# Fitting a nanobody to a Paenibacillus NlpC family hydrolase

On this cell wall-associated NlpC family hydrolase from Paenibacillus, our nanobody covers a patch where helices, strands and loops meet. Much of the surface is hydrophobic, with polar and charged residues mixed in.

Target sequence: MNQVLGTPYLWGGTTKAGFDCSGFILYVLKKFNVDDLPRTSQSQAKVGTPVAKENLRSGDLVFFNTFGNGISHAGIYLGDDQFAHSSSSKGVSISKLSERYYKDRYVTARRVVDKESYLSMVN

Starting nanobody: QVQLVESGGGLVQAEGSLRLSCLVSGDLFGYYPMGWYRQAPGKQREFVARIYVVGILEYADSVRGRFTISKDNSKKTLYLQMGSLQPEDTAVYYCRLKARRSYWGQGTQVTVSS

Modelled complex:
Amino acid sequence: MNQVLGTPYLWGGTTKAGFDCSGFILYVLKKFNVDDLPRTSQSQAKVGTPVAKENLRSGDLVFFNTFGNGISHAGIYLGDDQFAHSSSSKGVSISKLSERYYKDRYVTARRVVDKESYLSMVN
Amino acid sequence: QVQLVESGGGLVQAEGSLRLSCLVSGDLFGYYPMGWYRQAPGKQREFVARIYVVGILEYADSVRGRFTISKDNSKKTLYLQMGSLQPEDTAVYYCRLKARRSYWGQGTQVTVSS
């Protein structure tokens, strides 16, 4: 995993050469036996189980409506109100869910790491 | 109850290396982000490095490329490998675990002589 912060945004990207938002999620979660996520953020928002914002844990996916017409952005929750994502303006960076821009555009969250994989991640 | 205990500090010459350890007692290790902070005399405590549960690493610009944060879940220990140390790295280094609240160690002194 290592140092991915600052990796540039790349449409269609799924490697450390560059990531788009959903490609970054594929890259991070592959290490935790989550190998079957869909390629787009819209499709990713429909898999796993829904999670209320107050029940988020590290590794849960968070989804946003940044254009006003449905899911258009995604990130990985890190705990403590923070999520990691690849954005076109900053590449891979960490933002807060409570920041007004993301707070206003938040749509849903999904838990895609099953119990066994999560326990392996934290143990 | 959770306790964080730092070790590995000491006196080292410029360009030297040290490895800090932070042993966590209790059941919170692995479940929350952990990090290192430092406080030099007369300055505010500043962020050094952080490791998130999913494995993403974050570094202050002043230490990037010289310091490496890591952890060993089986030993419930957080590490900071510090290389290419300079006198401005002199500080008390604190381990932090951020759950709903922060848990802090008591700190370990690192002194880099020129």

All structures and binding effects here are computed, with no experimental measurements behind them. Residues are numbered sequentially along each chain, not by an antibody scheme. Every mutation is in the binder, and each mutant is built on and compared with the incumbent, the best design so far.

## 1. Positions 31, 52, 56 and 59

What happens with Y to R at position 31, Y to D at 52, I to L at 56 and Y to W at 59? The originals touch target Y118 and V122; L78, Q82 and I94; V4 and L5; and Q3, respectively.

Prediction: A large loss, with no reliable binding pose. Putting charges against hydrophobic surface may hurt, but no mutation can be singled out.

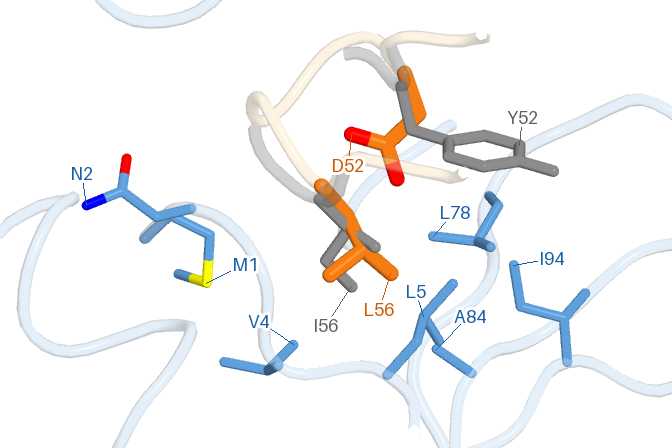
I56L and Y52D overlaid on the earlier pose near target V4, L5 and L78, with old side chains gray, new ones orange and target residues blue. Only one of the repeated predictions is pictured each time, with dashes for its possible hydrogen bonds; the description keeps to bonds found in a majority of the models.

## 2. Position 31

Binder Y31, in the CDR1 loop, rests against the target's helical Y118 and V122. What does Y to D at position 31 do?

Prediction: Computed binding is weaker. Aspartate hydrogen-bonds to Y118, which apparently does not repay the lost ring packing.

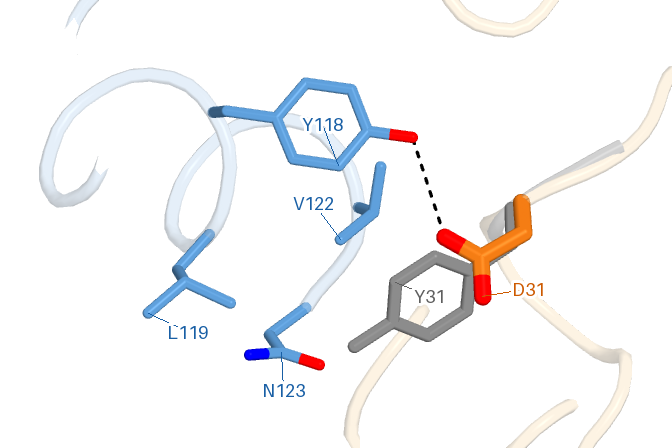
Y31D beside target Y118 and V122.

## 3. Positions 52, 55, 58 and 59

In CDR2, Y52 contacts target L78, Q82 and I94, G55 grazes M1 and N2, E58 meets L5, and Y59 meets Q3. How about Y to H at position 52, G to A at 55, E to D at 58 and Y to R at 59?

Prediction: The calculation strongly disfavors this mutant. It cannot be placed confidently, leaving the cause unresolved.

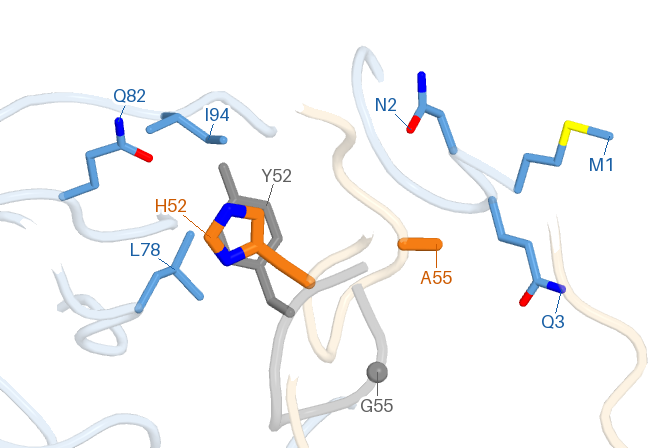
Y52H and G55A near target N2, L78 and Q82.

## 4. Position 30

Binder G30 only brushes target V122. What follows from G to H at position 30?

Prediction: Modelled affinity decreases sharply. Histidine finds no steady partner, while binder Y31 and V53 lose their packing on target V122 and M121, respectively. The added bulk may shift the loop.

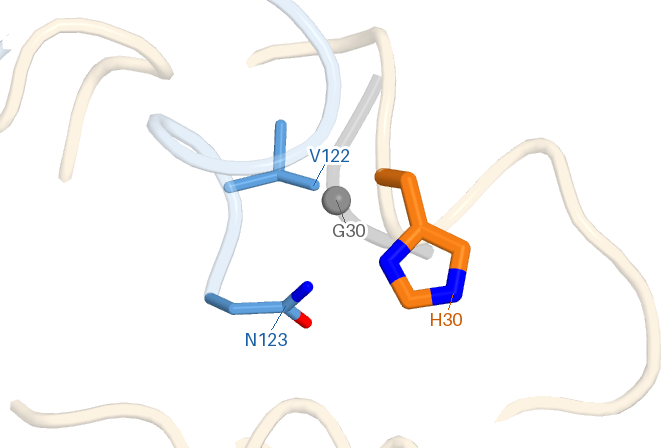
G30H near target V122 and N123.

## 5. Positions 54, 56, 58 and 59

What about V to T at position 54, I to L at 56, E to R at 58 and Y to I at 59? The originals contact target V28 and S58; V4 and L5; L5; and Q3, respectively.

Prediction: Expected binding is much weaker. No dependable pose emerges, so contacts cannot explain the result.

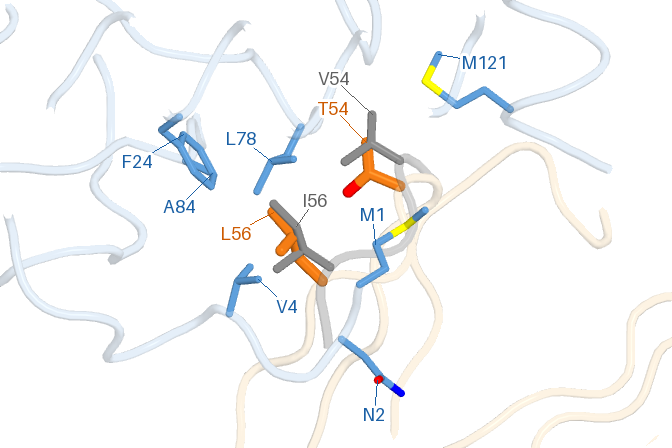
V54T and I56L near target V4, F24 and M121.

## 6. Position 56

Binder I56 lies against target V4 and L5. How does I to F at position 56 fare?

Prediction: It is disfavored by the calculation. The ring keeps V4 and reaches target F24, L78 and A84, and neighboring binder residues gain contacts too. Yet both it and binder E58 leave target L5, suggesting that the larger side chain distorts the fit.

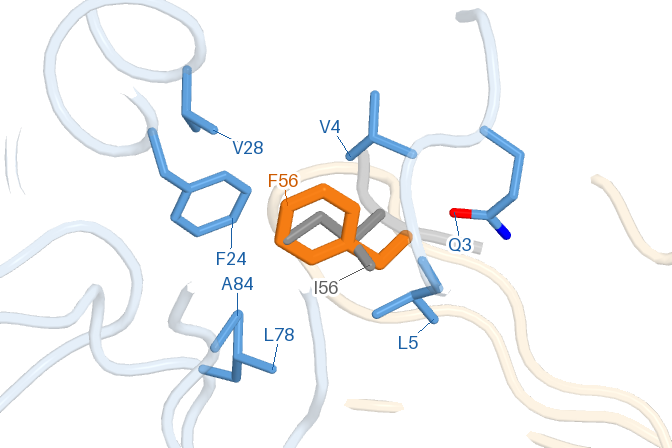
I56F among target V4, L5, F24, L78 and A84.

## 7. Position 55

Binder G55 skims target M1 and N2. What comes of G to D at position 55?

Prediction: Computed affinity is about the same, and the incumbent stays. Aspartate adds a salt bridge to target K31, and its backbone hydrogen-bonds to N2. The cost of shedding water may offset these bonds.

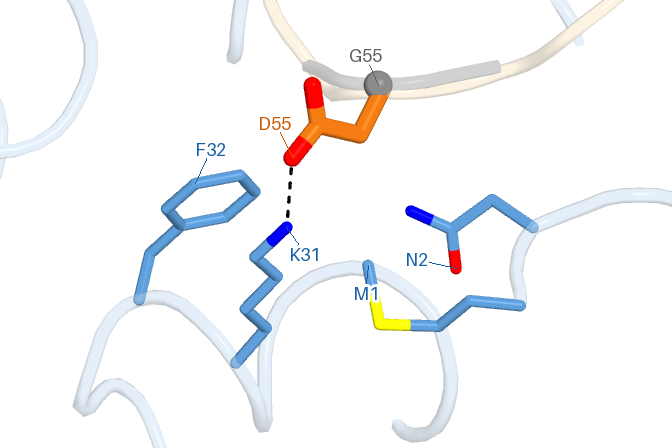
G55D near target N2 and K31.

## 8. Position 52

Binder Y52 covers the target's strand residues L78 and I94 and hydrogen-bonds to Q82. What does Y to E at position 52 do?

Prediction: A large loss follows, without a trustworthy pose. A carboxylate is probably a poor replacement for a ring on this hydrophobic surface.

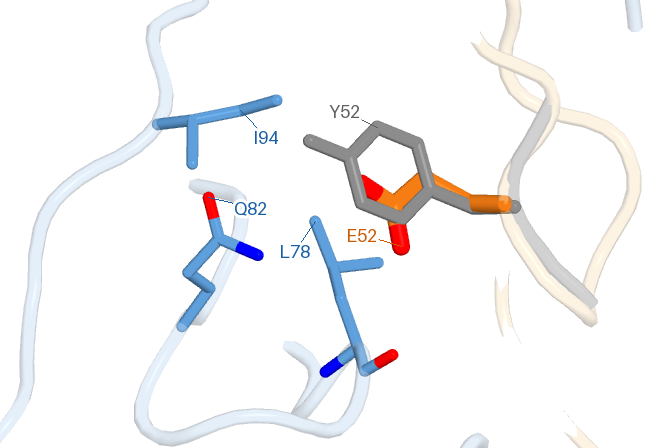
Y52E overlaid on the earlier pose beside target L78, Q82 and I94.

## 9. Position 52

How does Y to T at position 52 fare, replacing the same ring against target L78, Q82 and I94?

Prediction: Modelled binding is far weaker, and the pose is again uncertain. Threonine is uncharged, so losing the broad ring seems damaging in itself.

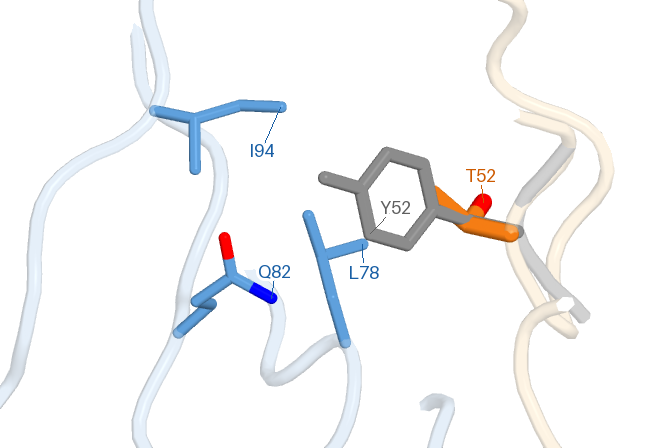
Y52T overlaid on the earlier pose beside target L78, Q82 and I94.

## 10. Position 56

What if I to V at position 56 shortens the side chain touching target V4 and L5?

Prediction: Expected affinity decreases. Valine keeps only L5, and binder L57 loses target N2. With phenylalanine also disfavored, isoleucine's size and shape appear to suit this spot.

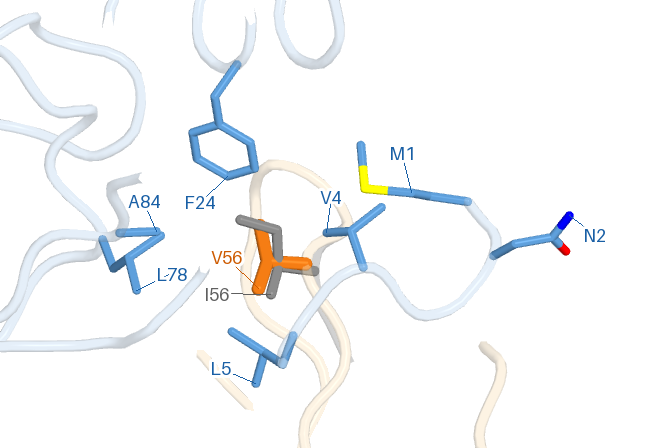
I56V near target N2, V4 and L5.

## 11. Position 31

Binder Y31 spans target Y118 and V122. What happens with Y to V at position 31?

Prediction: The calculation disfavors it. Binder N73 gains a hydrogen bond to target N123's backbone, but valine holds only V122, probably lacking the reach for Y118.

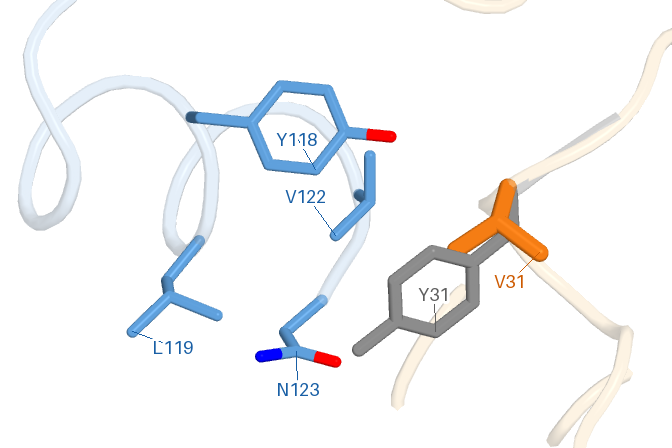
Y31V beside target Y118, V122 and N123.

## 12. Position 30

What does G to K at position 30 do where glycine grazes target V122?

Prediction: A large loss, with no convincing pose. Together with the histidine result, this suggests tight space or a backbone shape that prefers glycine.

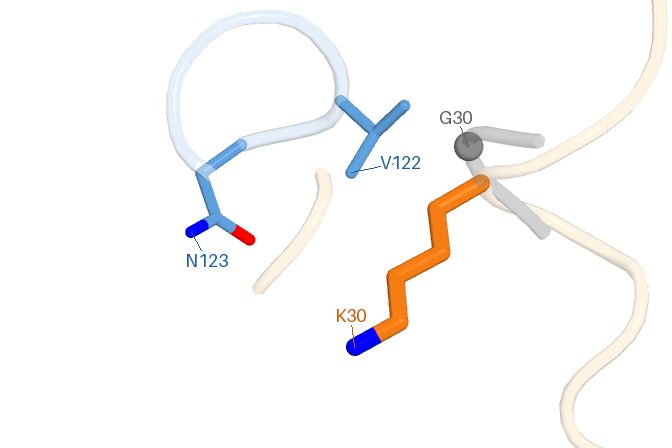
G30K near target V122 and N123.

## 13. Position 33

Binder P33, in CDR1, scarcely reaches target L78. What follows from P to Y at position 33?

Prediction: Computed binding is stronger, making this the new incumbent. Tyrosine lies against the target's loop residue D80 and hydrogen-bonds to it, likely using surface that proline cannot reach.

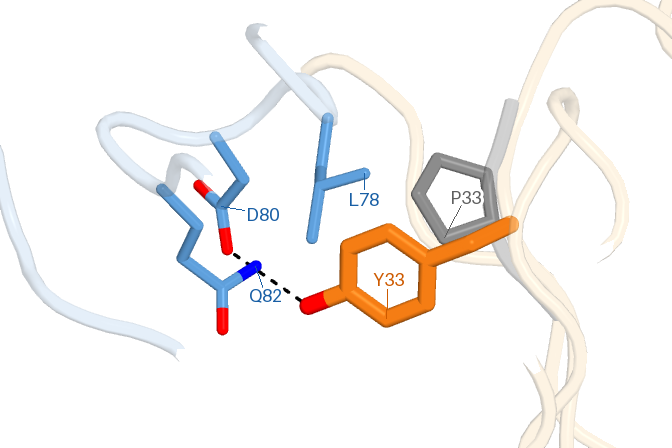
P33Y near target L78, D80 and Q82.

## 14. Position 58

Binder E58 leans on target L5. How does E to D at position 58 fare?

Prediction: The calculation favors it, and it is carried forward. The shorter acid still touches L5, while binder N73 loses its hydrogen bond to target V122's backbone. These contacts do not explain the gain.

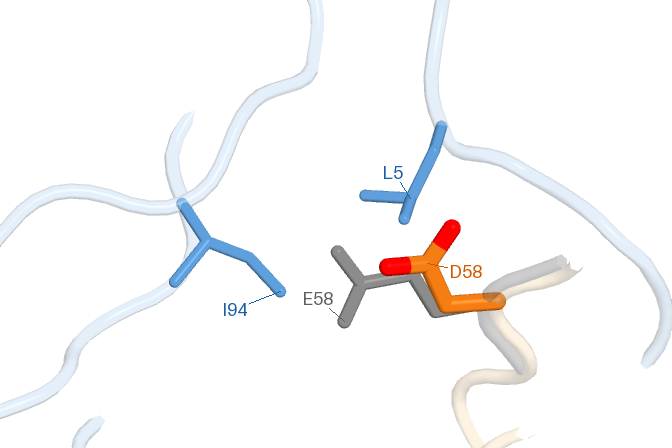
E58D beside target L5 and I94.

## 15. Positions 29, 31, 52 and 59

What about F to Y at position 29, Y to D at 31, Y to F at 52 and Y to N at 59? In the incumbent, F29 grazes target V122, Y31 packs against it, Y52 contacts L78, Q82 and I94, and Y59 brushes Q3.

Prediction: Modelled affinity increases, and all four mutations are kept. Binder D31 nestles against target R57 and S58, hydrogen-bonding to S58 and Y118. F52 retains target L78 and I94, while binder R50 takes over the bond to Q82. Y29 has no steady partner, and N59 stays marginal. Binder Y32 engages target V122, though V53 loses target S58 and V54 loses V28.

No single mutation earns the credit. Aspartate at 31 is disfavored alone in mutant 2, so either its new surroundings suit it or the other changes compensate.

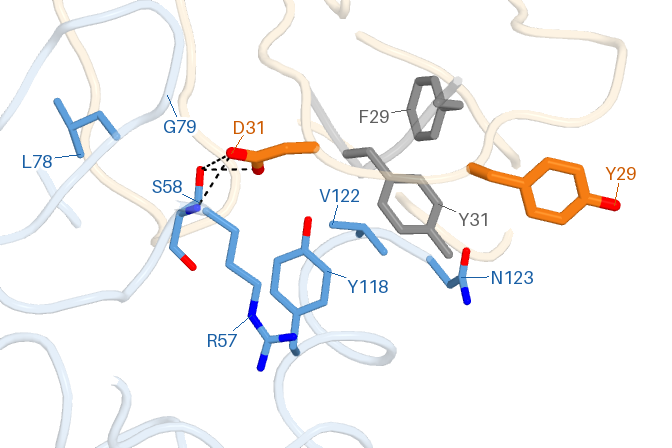
Y31D and F29Y near target R57, S58, Y118 and V122.

## 16. Position 55

Binder G55 lightly touches target N2. What does G to L at position 55 do?

Prediction: Expected binding holds level, so glycine stays. Leucine reaches target F32 without evident benefit, which, as with aspartate, suggests a tolerant position.

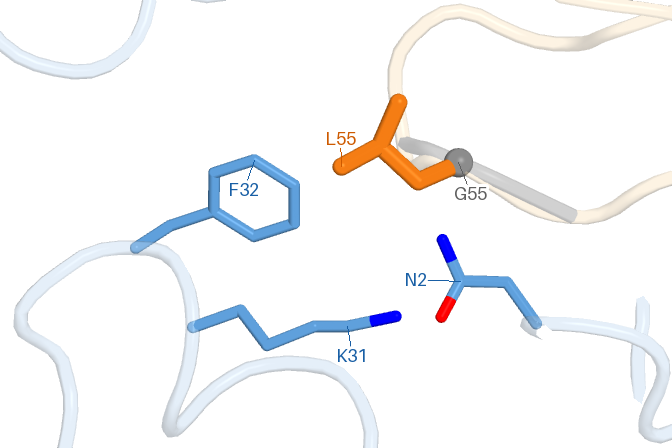
G55L near target N2, K31 and F32.

## 17. Position 52

Binder F52 sits on target L78 and I94. What if F to Y at position 52 restores the hydroxyl?

Prediction: Little changes, and the incumbent remains. Tyrosine regains the hydrogen bond to target Q82 as binder R50 loses it, and binder I56 slips off target V4. The ring seems to matter more than its hydroxyl.

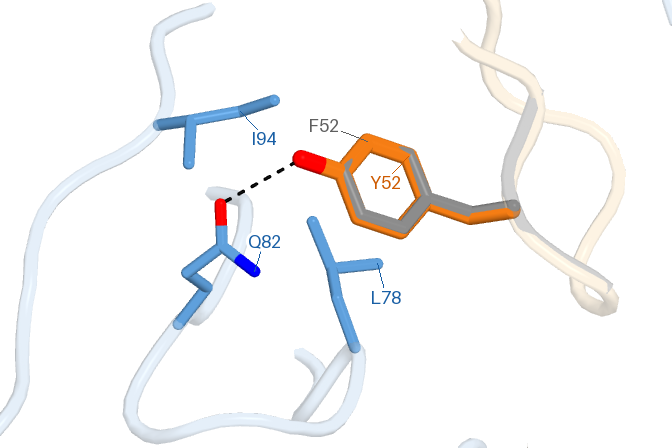
F52Y beside target L78, Q82 and I94.

## 18. Position 30

Binder G30 now skims target Y118 and V122. How does G to N at position 30 fare?

Prediction: Computed affinity decreases. Asparagine forms a backbone-to-backbone hydrogen bond with V122, and its neighbors gain contacts. However, binder D31 loses target R57 and swaps its side-chain bonds to S58 for a backbone one. Replacing glycine again appears to disturb CDR1.

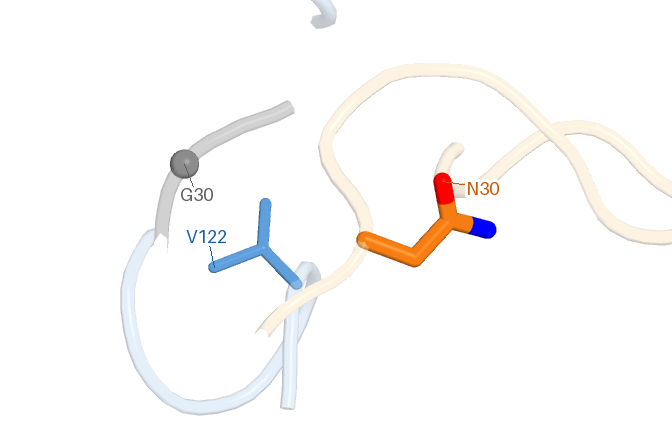
G30N near target V122, with the old binder overlaid on the new pose.

## 19. Position 31

Binder D31 engages target R57, S58 and Y118. What comes of D to T at position 31?

Prediction: Modelled binding is essentially unchanged, so aspartate stays. Threonine merely grazes target S58 and V122, binder Y32 loses V122, and Y33 loses its hydrogen bond to D80. New contacts may compensate: binder Y29 meets target Y118 and L119, and G30's backbone bonds to Y118.

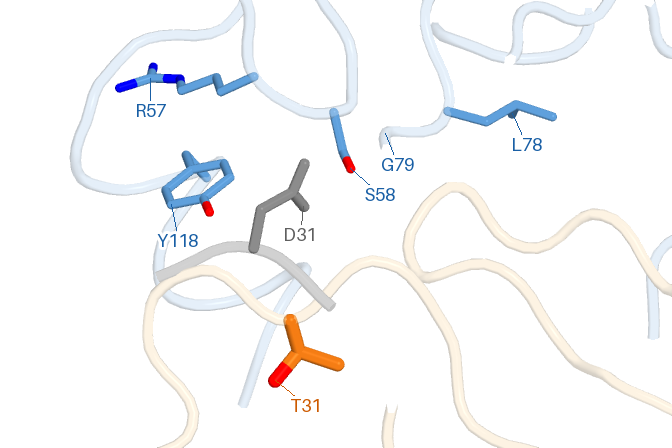
D31T near target R57, S58 and Y118.

## What this target wants

The best design is mutant 15, with much stronger predicted binding than the start. It carries F29Y, Y31D, P33Y, Y52F, E58D and Y59N.

Final nanobody: QVQLVESGGGLVQAEGSLRLSCLVSGDLYGDYYMGWYRQAPGKQREFVARIFVVGILDNADSVRGRFTISKDNSKKTLYLQMGSLQPEDTAVYYCRLKARRSYWGQGTQVTVSS

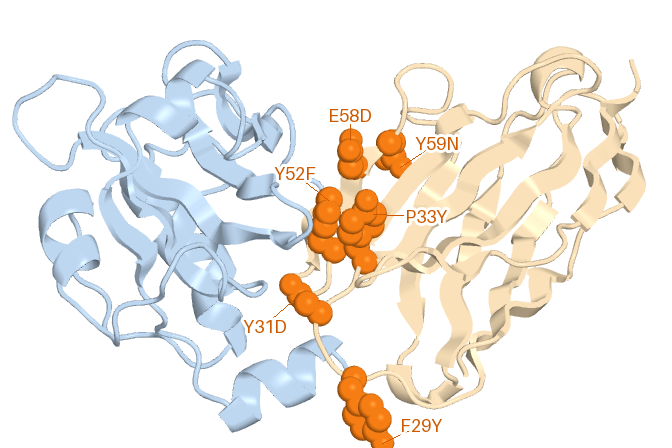
The final complex, with the target pale blue, the binder pale orange and side chains that differ from the start as orange spheres.

The predictions favor a hydrophobic CDR2 center: phenylalanine or tyrosine at 52 over target L78 and I94, and isoleucine at 56 against V4 and L5. Around it, they favor tyrosine at 33 for target D80 and aspartate over glutamate at 58, beside L5. Position 31 seems to depend on context: tyrosine beats aspartate and valine initially, while aspartate and threonine do about equally well in the final design.

Binder Y32, V53, V54 and N73 also hold the target's C-terminal stretch, L57 meets its N-terminal loop, R50 bonds to Q82, and K98 forms a salt bridge with D80, though none is tested alone.

The calculations argue against replacing glycine at 30, putting a small or charged residue at 52, or resizing 56. Position 55 accepts aspartate or leucine without a predicted gain, a reminder that extra contacts alone do not make a better design.